Designing a minibinder against an HVA1 family protein

The target is an HVA1 family protein from Hyphomonas.

Target sequence: MSIPKGARVEWYAAGAWRRGKVIAVYTHDIKEVRGGKHTLRIATDACPAYLIEMGDGITLIKSHSELTRY

Starting binder: HHVHLGVELFVSPAQLEIVVRKLRALYDEVIRLIGEGDREGIRRRTREVFAETIREAGITDPANIQALDDSKEDLIAQGLAN

Predicted starting complex, target first:
């Protein structure tokens, strides 16, 4: 089951737990330009990708298997 | 299966198309290999396909190579954890 839009999520990165809110859900591969780089993220129904907004308004993309709801 | 694969690269559109094609196919193959319990296959095929991707896309920039290597090792670790 995918994580719904609006859900609070956390993930471990750079020695700390990070937190954000899901603002979009993708079940297909993502190809985007972010910060001057091409982002490729494989996404499926079984392991969706999520656009996540952090408290400072910064967004990033994480896969289902990287996230925990809180 | 909860396996993720992603990478950020500074590459041309033509290079990106090669990477996307190769890594999508690899992702599907790794899911299959996990289901078969073929641990050596997961290691070997992941390493082979990432090397092929670098060669076929003509990727030479050290930052891009490091990003691909990190994704490769992460995929292997995930595959072996299943």
């Amino acid at each position: 089951m995918s994580i719904p839009k609006g859900a609070r999520v956390e993930w471990y990165a750079a020695g700390a737990w990070r937190r954000g809110k899901v603002i979009a859900v993708y079940t297909h591969d993502i190809k985007e330009v972010r910060g001057g780089k091409h982002t490729l993220r494989i996404a499926t129904d079984a392991c969706p990708a999520y656009l996540i907004e952090m408290g400072d308004g910064i967004t990033l993309i994480k896969s289902h298997s990287e996230l925990t709801r809180y | 299966h909860h396996v993720h694969l992603g990478v950020e690269l500074f590459v041309s559109p033509a290079q990106l198309e090669i990477v996307v094609r190769k890594l999508r196919a690899l992702y599907d193959e790794v899911i299959r290999l996990i289901g078969e319990g073929d641990r050596e296959g997961i290691r070997r095929r992941t390493r082979e396909v990432f090397a092929e991707t670098i060669r076929e896309a003509g990727i030479t920039d050290p930052a891009n190579i490091q990003a691909l290597d990190d994704s490769k090792e992460d995929l292997i670790a995930q595959g072996l954890a299943n």

All structures and outcomes here are computed predictions, and none has been checked by experiment.

1. The first mutation, V20A in the binder's first helix, ranks better than the starting design. Valine lies against target K31 and L40, while alanine keeps only L40. Meanwhile binder E8 comes to rest against target K37. The smaller side chain may let the helix settle more comfortably over the target's strands. This design becomes the incumbent, the best so far.

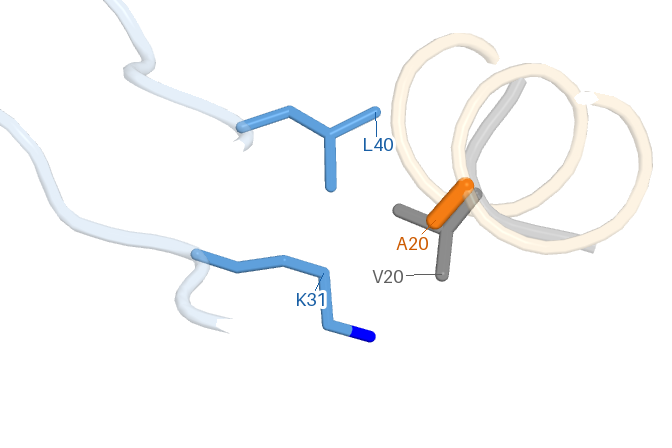
Binder mutation V20A beside target K31 and L40, with the old side chain gray, the new one orange and target residues blue. Each close-up shows one of several predicted models, with close polar atoms joined by dashes; only those that persist from model to model count as bonds in the text.

2. With G6T, in the binder's first strand, predicted affinity falls. Glycine only grazes target L40 and R41, whereas threonine presses against R41. Threonine usually suits a strand, but the added contact brings no benefit here, perhaps because it crowds the arginine. Glycine stays.

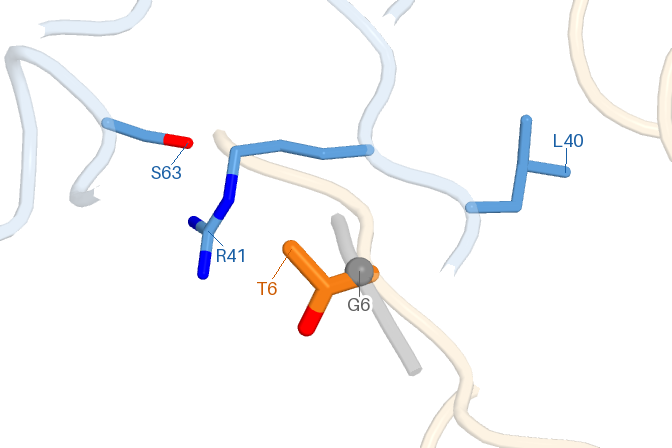
Binder mutation G6T near target L40, R41 and S63.

3. V7H ranks far worse. Binder V7 forms backbone hydrogen bonds with target L40 and lays its side chain against that leucine. With histidine, the binder can no longer be placed reliably on the target. A larger, polar ring probably fits poorly in this hydrophobic spot and upsets the pairing of the strands. The mutation is dropped.

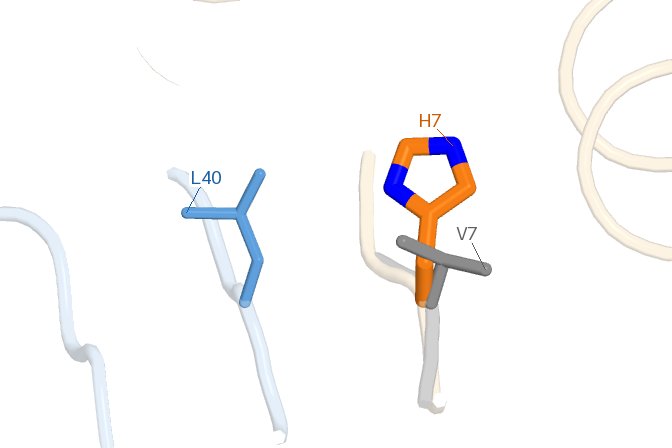
Binder mutation V7H beside target L40.

4. Y27M, in the first helix, is predicted to diminish binding. Both side chains touch target I42, and the variant even adds a salt bridge between binder E8 and target K37, so the contacts do not explain the loss. A rigid aromatic ring may cover the isoleucine better than a flexible chain does. The incumbent keeps tyrosine.

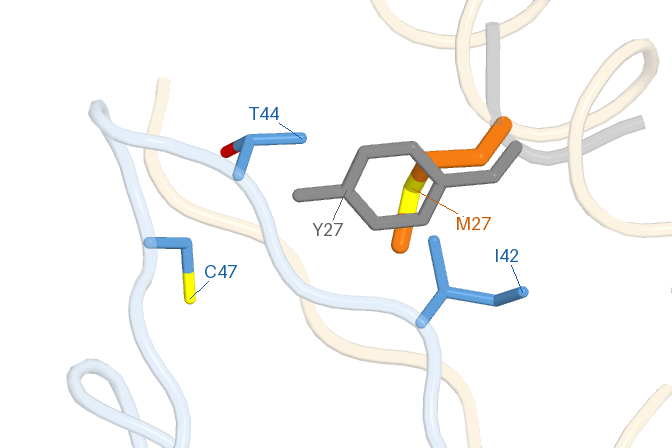
Binder mutation Y27M near target I42, T44 and C47.

5. The strand mutation E8F ranks worse. Glutamate lies against target K37 and T39 and hydrogen bonds to T39. Phenylalanine touches both but cannot make that bond. Elsewhere, binder F10 loses target G36 and binder A20 gains target K31. A position facing lysine and threonine seems to prefer a polar partner, and E8 is retained.

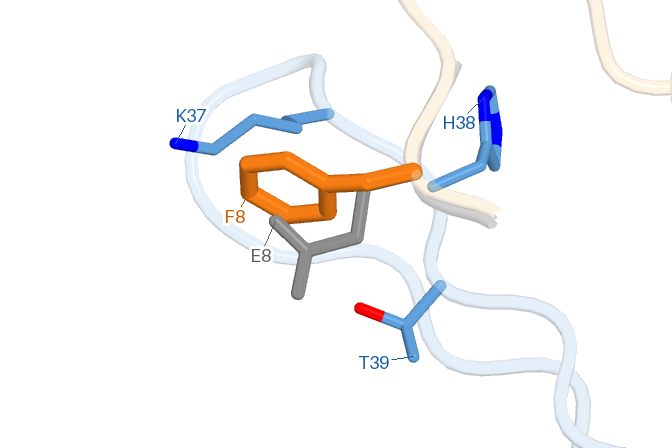
Binder mutation E8F near target K37, H38 and T39.

6. Predicted affinity falls when E8W and V19T are made together. Tryptophan reaches target R34 as well as K37 and T39, but loses the hydrogen bond to T39. In the helix, threonine makes fuller contact with target L40 than valine does. Neither mutation is isolated, though the result agrees with trial 5 that an aromatic ring is a poor replacement for E8. Both are discarded.

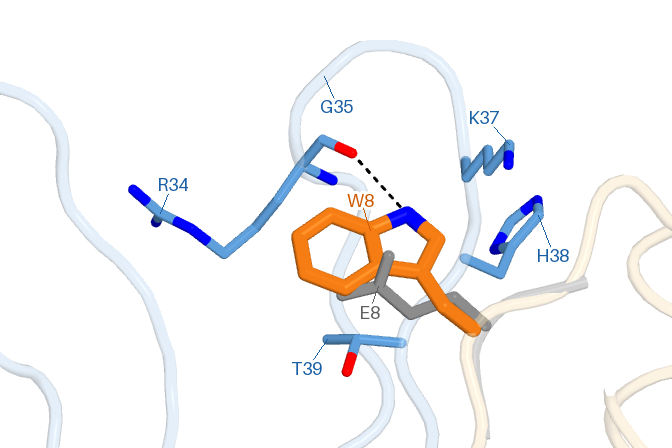
Binder mutation E8W near target R34, K37 and T39.

7. H1Q with L16M is predicted to boost binding. The binder's first residue has no lasting hold on the target in either form. In the helix, L16 touches target K31 and H38, while methionine touches H38 and L40. Binder E8 also gains a salt bridge to target K37. Flexible methionine reaching a hydrophobic partner is a plausible cause, but the mutations are not separated. Both enter the incumbent.

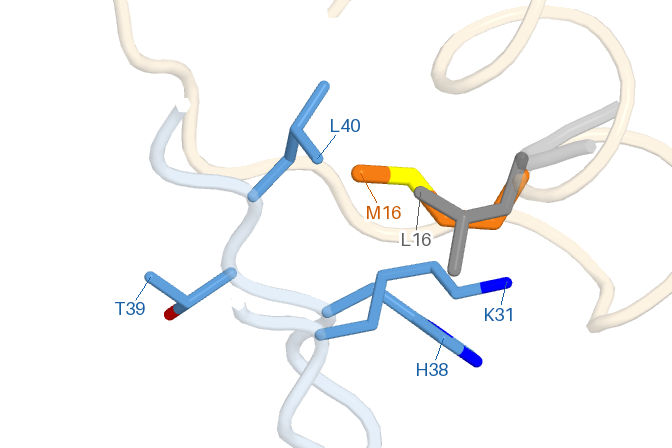
Binder mutation L16M among target K31, H38, T39 and L40.

8. F10G, in the loop after the binder's first strand, leaves the ranking about the same. Phenylalanine rests on target G36 and K37, whereas glycine just brushes K37. Binder E8 loses its hold on K37, salt bridge included, while binder P13 meets target H38 and binder A20 meets target K31. Either the ring contributes little or these shifts compensate. The incumbent is unchanged.

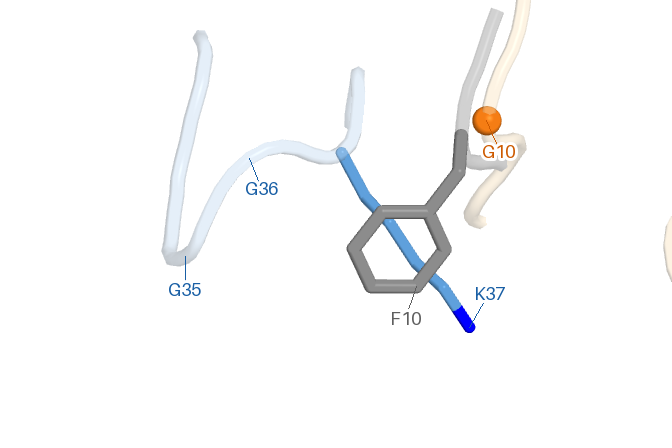
Binder mutation F10G near target G35, G36 and K37.

9. The loop pair F10H and V11L ranks worse. Histidine keeps the contact with target K37 and hydrogen bonds to the backbone of target G36. Leucine preserves the hydrogen bond from the binder's backbone to target H38. The salt bridge from binder E8 disappears, but it also does so in trial 8 at no net cost. The contacts give no clear cause, and neither mutation is kept.

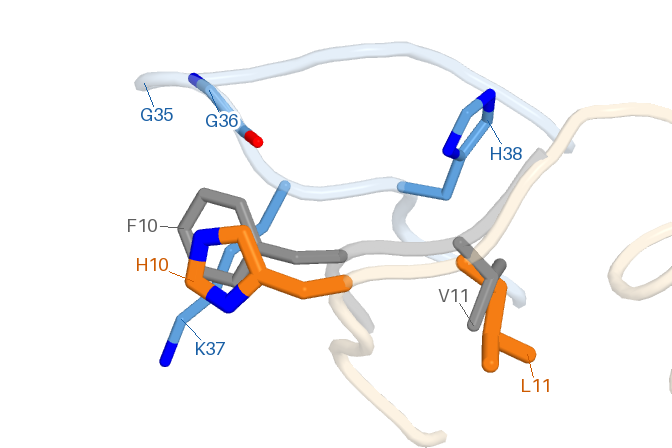
Binder mutations F10H and V11L near target G36, K37 and H38.

10. V19Y is predicted to bind worse. From the helix, valine scarcely reaches target L40. Tyrosine lies against it and hydrogen bonds to the backbone of target H38, while binder E8 loses its salt bridge. The new bond may be poor compensation for fitting a large polar group beside the paired strands. Both polar replacements for V19 so far appear in designs that rank worse, and valine stays.

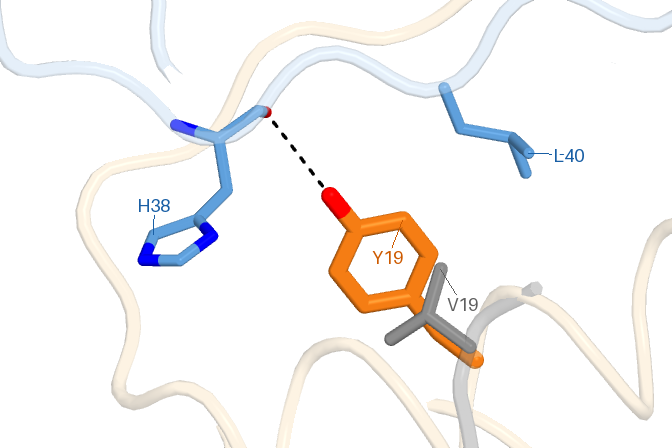
Binder mutation V19Y beside target H38 and L40.

11. S12N makes no appreciable difference to predicted affinity. Serine and asparagine alike only skim target H38 from the loop leading into the first helix. Exchanging small polar residues at the rim of the interface apparently matters little, and serine remains.

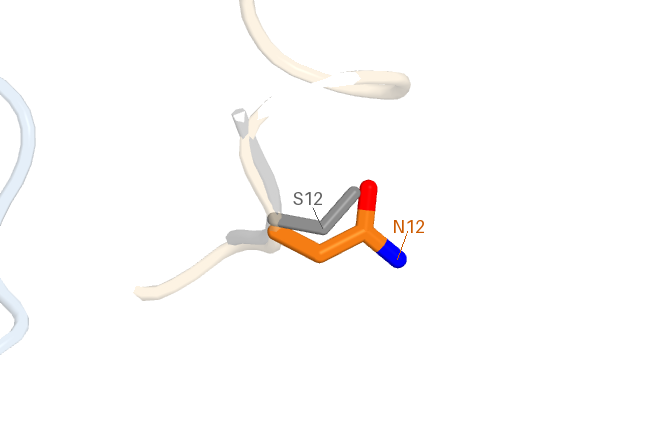
Binder mutation S12N, with no target residue close enough to be drawn.

12. Predicted affinity rises with V3P, in the binder's N-terminal loop. Proline, like valine, has only marginal contact with target C47 and S65. The changes lie elsewhere: binder H2, P13 and A20 gain target A46, H38 and K31 respectively, while binder M16 leaves target L40. Proline restricts the backbone and may hold the loop in a useful shape. It joins the incumbent.

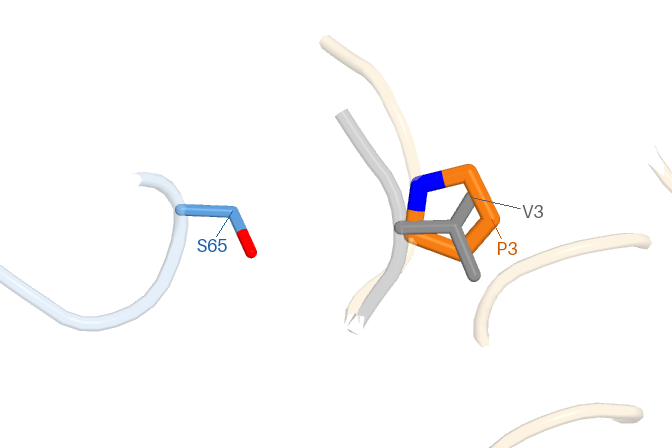
Binder mutation V3P near target S65.

13. Together, L9E and P13Q rank worse. Glutamate at the end of the strand keeps the backbone pairing with target H38, and glutamine at the start of the helix touches H38 as proline does. The contacts therefore leave the loss unexplained. Charging a hydrophobic position or removing a rigid proline could each unsettle the binder itself. The incumbent stands.

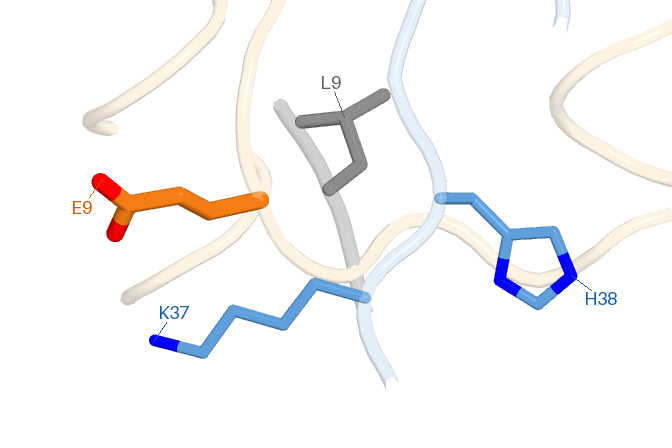
Binder mutation L9E near target K37 and H38.

14. H4L with P13Q is predicted to diminish binding sharply. In the N-terminal loop, H4 lies against target S63 and E66 and hydrogen bonds to target S65. Leucine keeps only E66. Glutamine now hardly reaches target H38, and binder E17 loses its salt bridge to target K31. Stripping a polar ring from a polar patch is a likely cost, although P13Q may share the responsibility. Both are rejected.

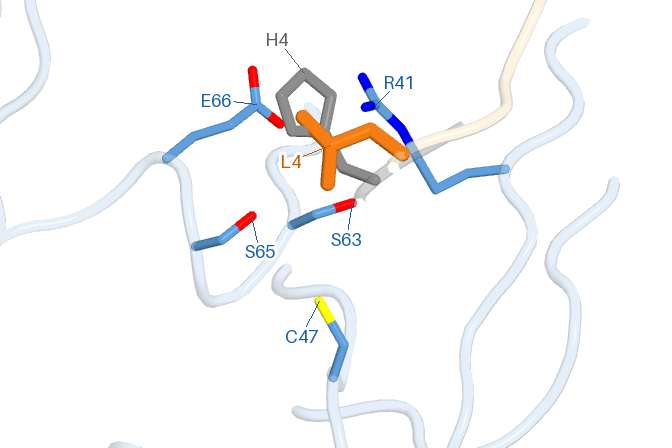
Binder mutation H4L near target S63, S65 and E66.

15. The helix mutations L23M and R24I rank about level with the incumbent. Methionine preserves the contact with target L40. Isoleucine still touches target I42 but gives up arginine's salt bridge to target D29 and its hydrogen bond to the backbone of target A43. Binder E17 and A20 lose target K31, while binder V11 and M16 gain contact with target H38 and L40 respectively. Nonpolar contact may offset the lost polar bonds. Neither mutation is carried forward.

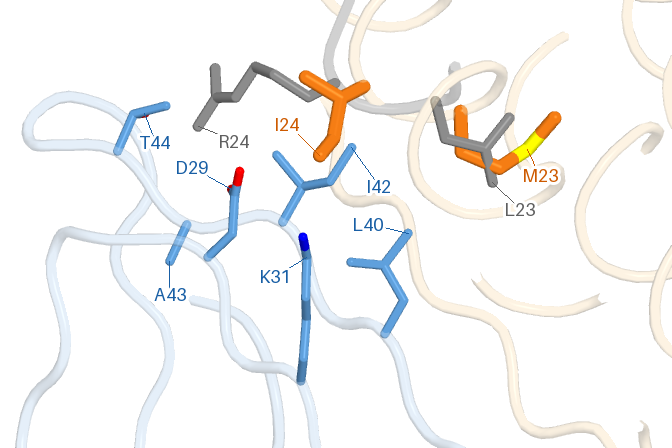
Binder mutations L23M and R24I near target D29, K31, L40, I42 and A43.

16. Predicted binding holds steady with Q1H and F10E. Restoring histidine removes a contact that Q1 makes with target S65 in the incumbent. Glutamate sits only loosely by target G36 and K37, forming no salt bridge despite the nearby lysine, and binder E8 loses contact with K37. As in trial 8, the ring of F10 looks dispensable. The incumbent is retained.

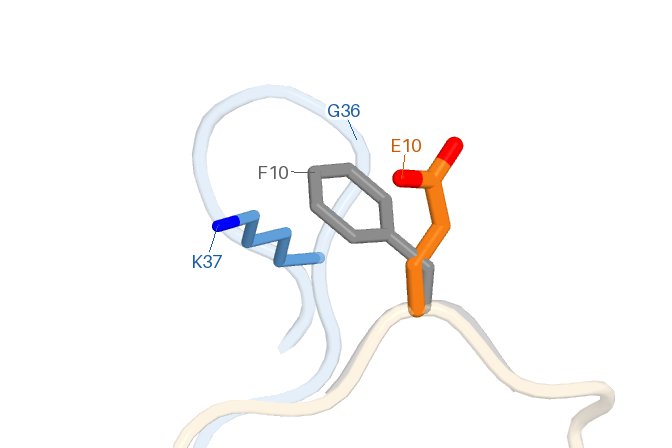
Binder mutation F10E near target G36 and K37.

17. L5R with S12V ranks far worse, and the complex no longer has a dependable predicted arrangement. Binder L5 pairs its backbone with target I42 and covers that side chain, whereas binder S12 only skims target H38. Arginine is the likelier culprit, since it brings a charge to a hydrophobic contact near target R41, but valine is not tested alone. Both are dropped.

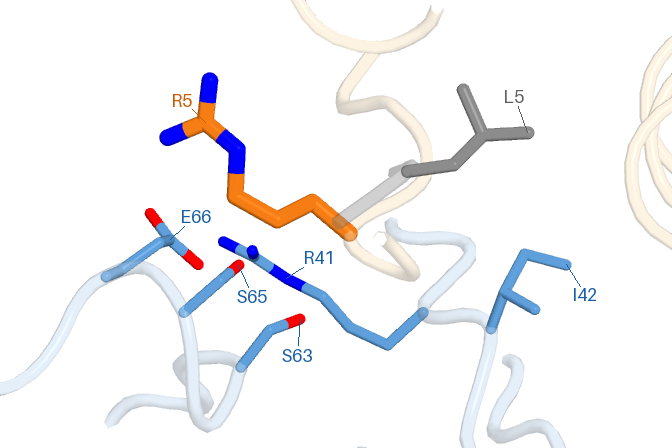
Binder mutation L5R near target R41, I42, S63, S65 and E66.

18. The combination of F10G and P13F is predicted to bind better. Glycine again gives up most of the contact with target G36 and K37. At the start of the helix, proline touches only target H38, while phenylalanine spans H38 and V33. Binder M16 regains target L40, and binder E8 leaves target K37. F10G alone is neutral on an earlier incumbent, so the gain probably comes from the new ring covering more nonpolar surface. Both mutations are adopted.

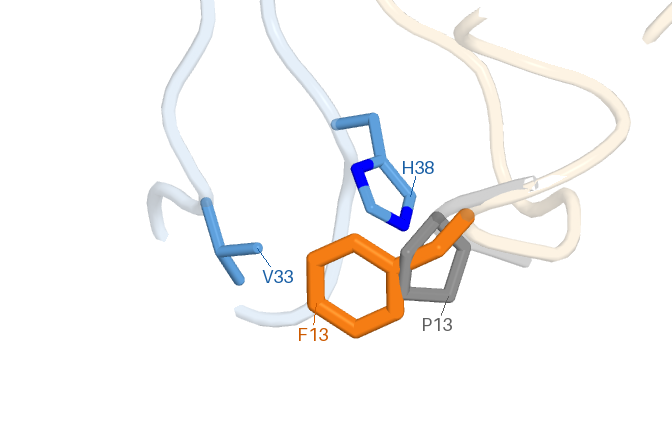
Binder mutation P13F beside target V33 and H38.

19. S12T and K22L leave predicted affinity essentially unchanged. Threonine stays at the fringe of target H38, as serine does, and helix position 22 makes no persistent target contact as either lysine or leucine. Neither mutation appears to alter the interface, and neither is kept.

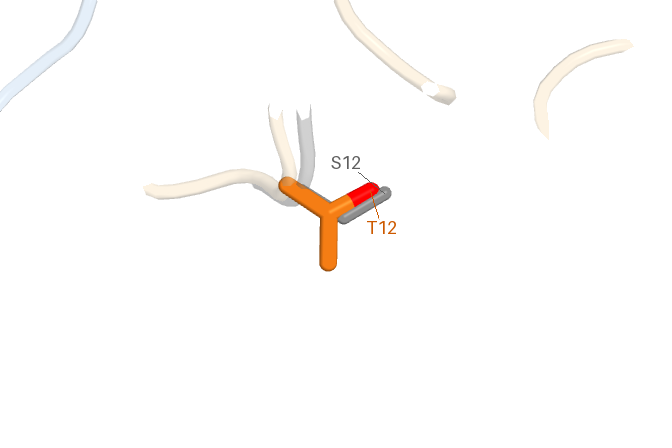
Binder mutation S12T, with no target residue near enough to be shown.

The best design is the incumbent from trial 18, carrying H1Q, V3P, F10G, P13F, L16M and V20A. It ranks far better than the start, and its interface is predicted with confidence.

Final binder: QHPHLGVELGVSFAQMEIVARKLRALYDEVIRLIGEGDREGIRRRTREVFAETIREAGITDPANIQALDDSKEDLIAQGLAN

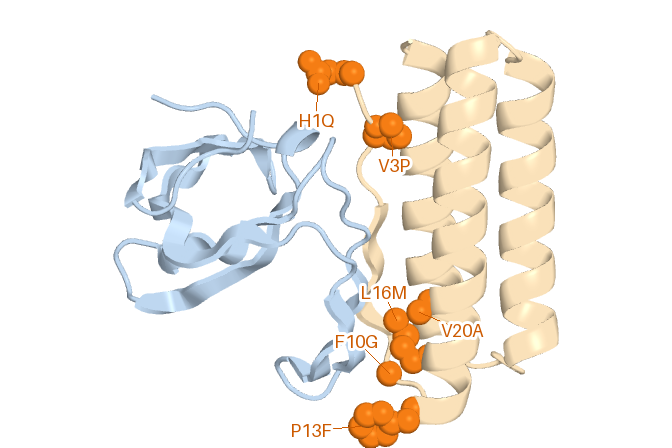
The whole final complex, with the target pale blue, the binder pale orange and side chains that differ from the start shown as orange spheres.

The predictions favor a binder that pairs a strand with target H38, L40 and I42, through the backbones of binder L9, V7 and L5. Hydrophobic side chains suit this strand at positions 5 and 7, and glycine is preferred to threonine between them. The binder's helix covers the same stretch, with an aromatic F13 over target V33 and H38, a flexible M16, a small A20 and a hydrophobic L23 around target L40, and Y27 against target I42.

At the edges, the predictions favor polar partners: binder H4 for target S63, S65 and E66, and binder E8 beside target T39, with proline at position 3 probably steadying the N-terminal loop. Binder E17 and R24 form salt bridges to target K31 and D29, though a design lacking both ranks about the same. Binder positions 1, 10 and 22 appear tolerant, as does position 12 for small polar residues.

The changes to avoid, by these predictions, are bulky polar or charged residues at binder positions 5 and 7, aromatic rings at 8, tyrosine at 19, methionine at 27 and probably leucine at 4. An added contact is not enough by itself, since several variants gain one and still rank worse.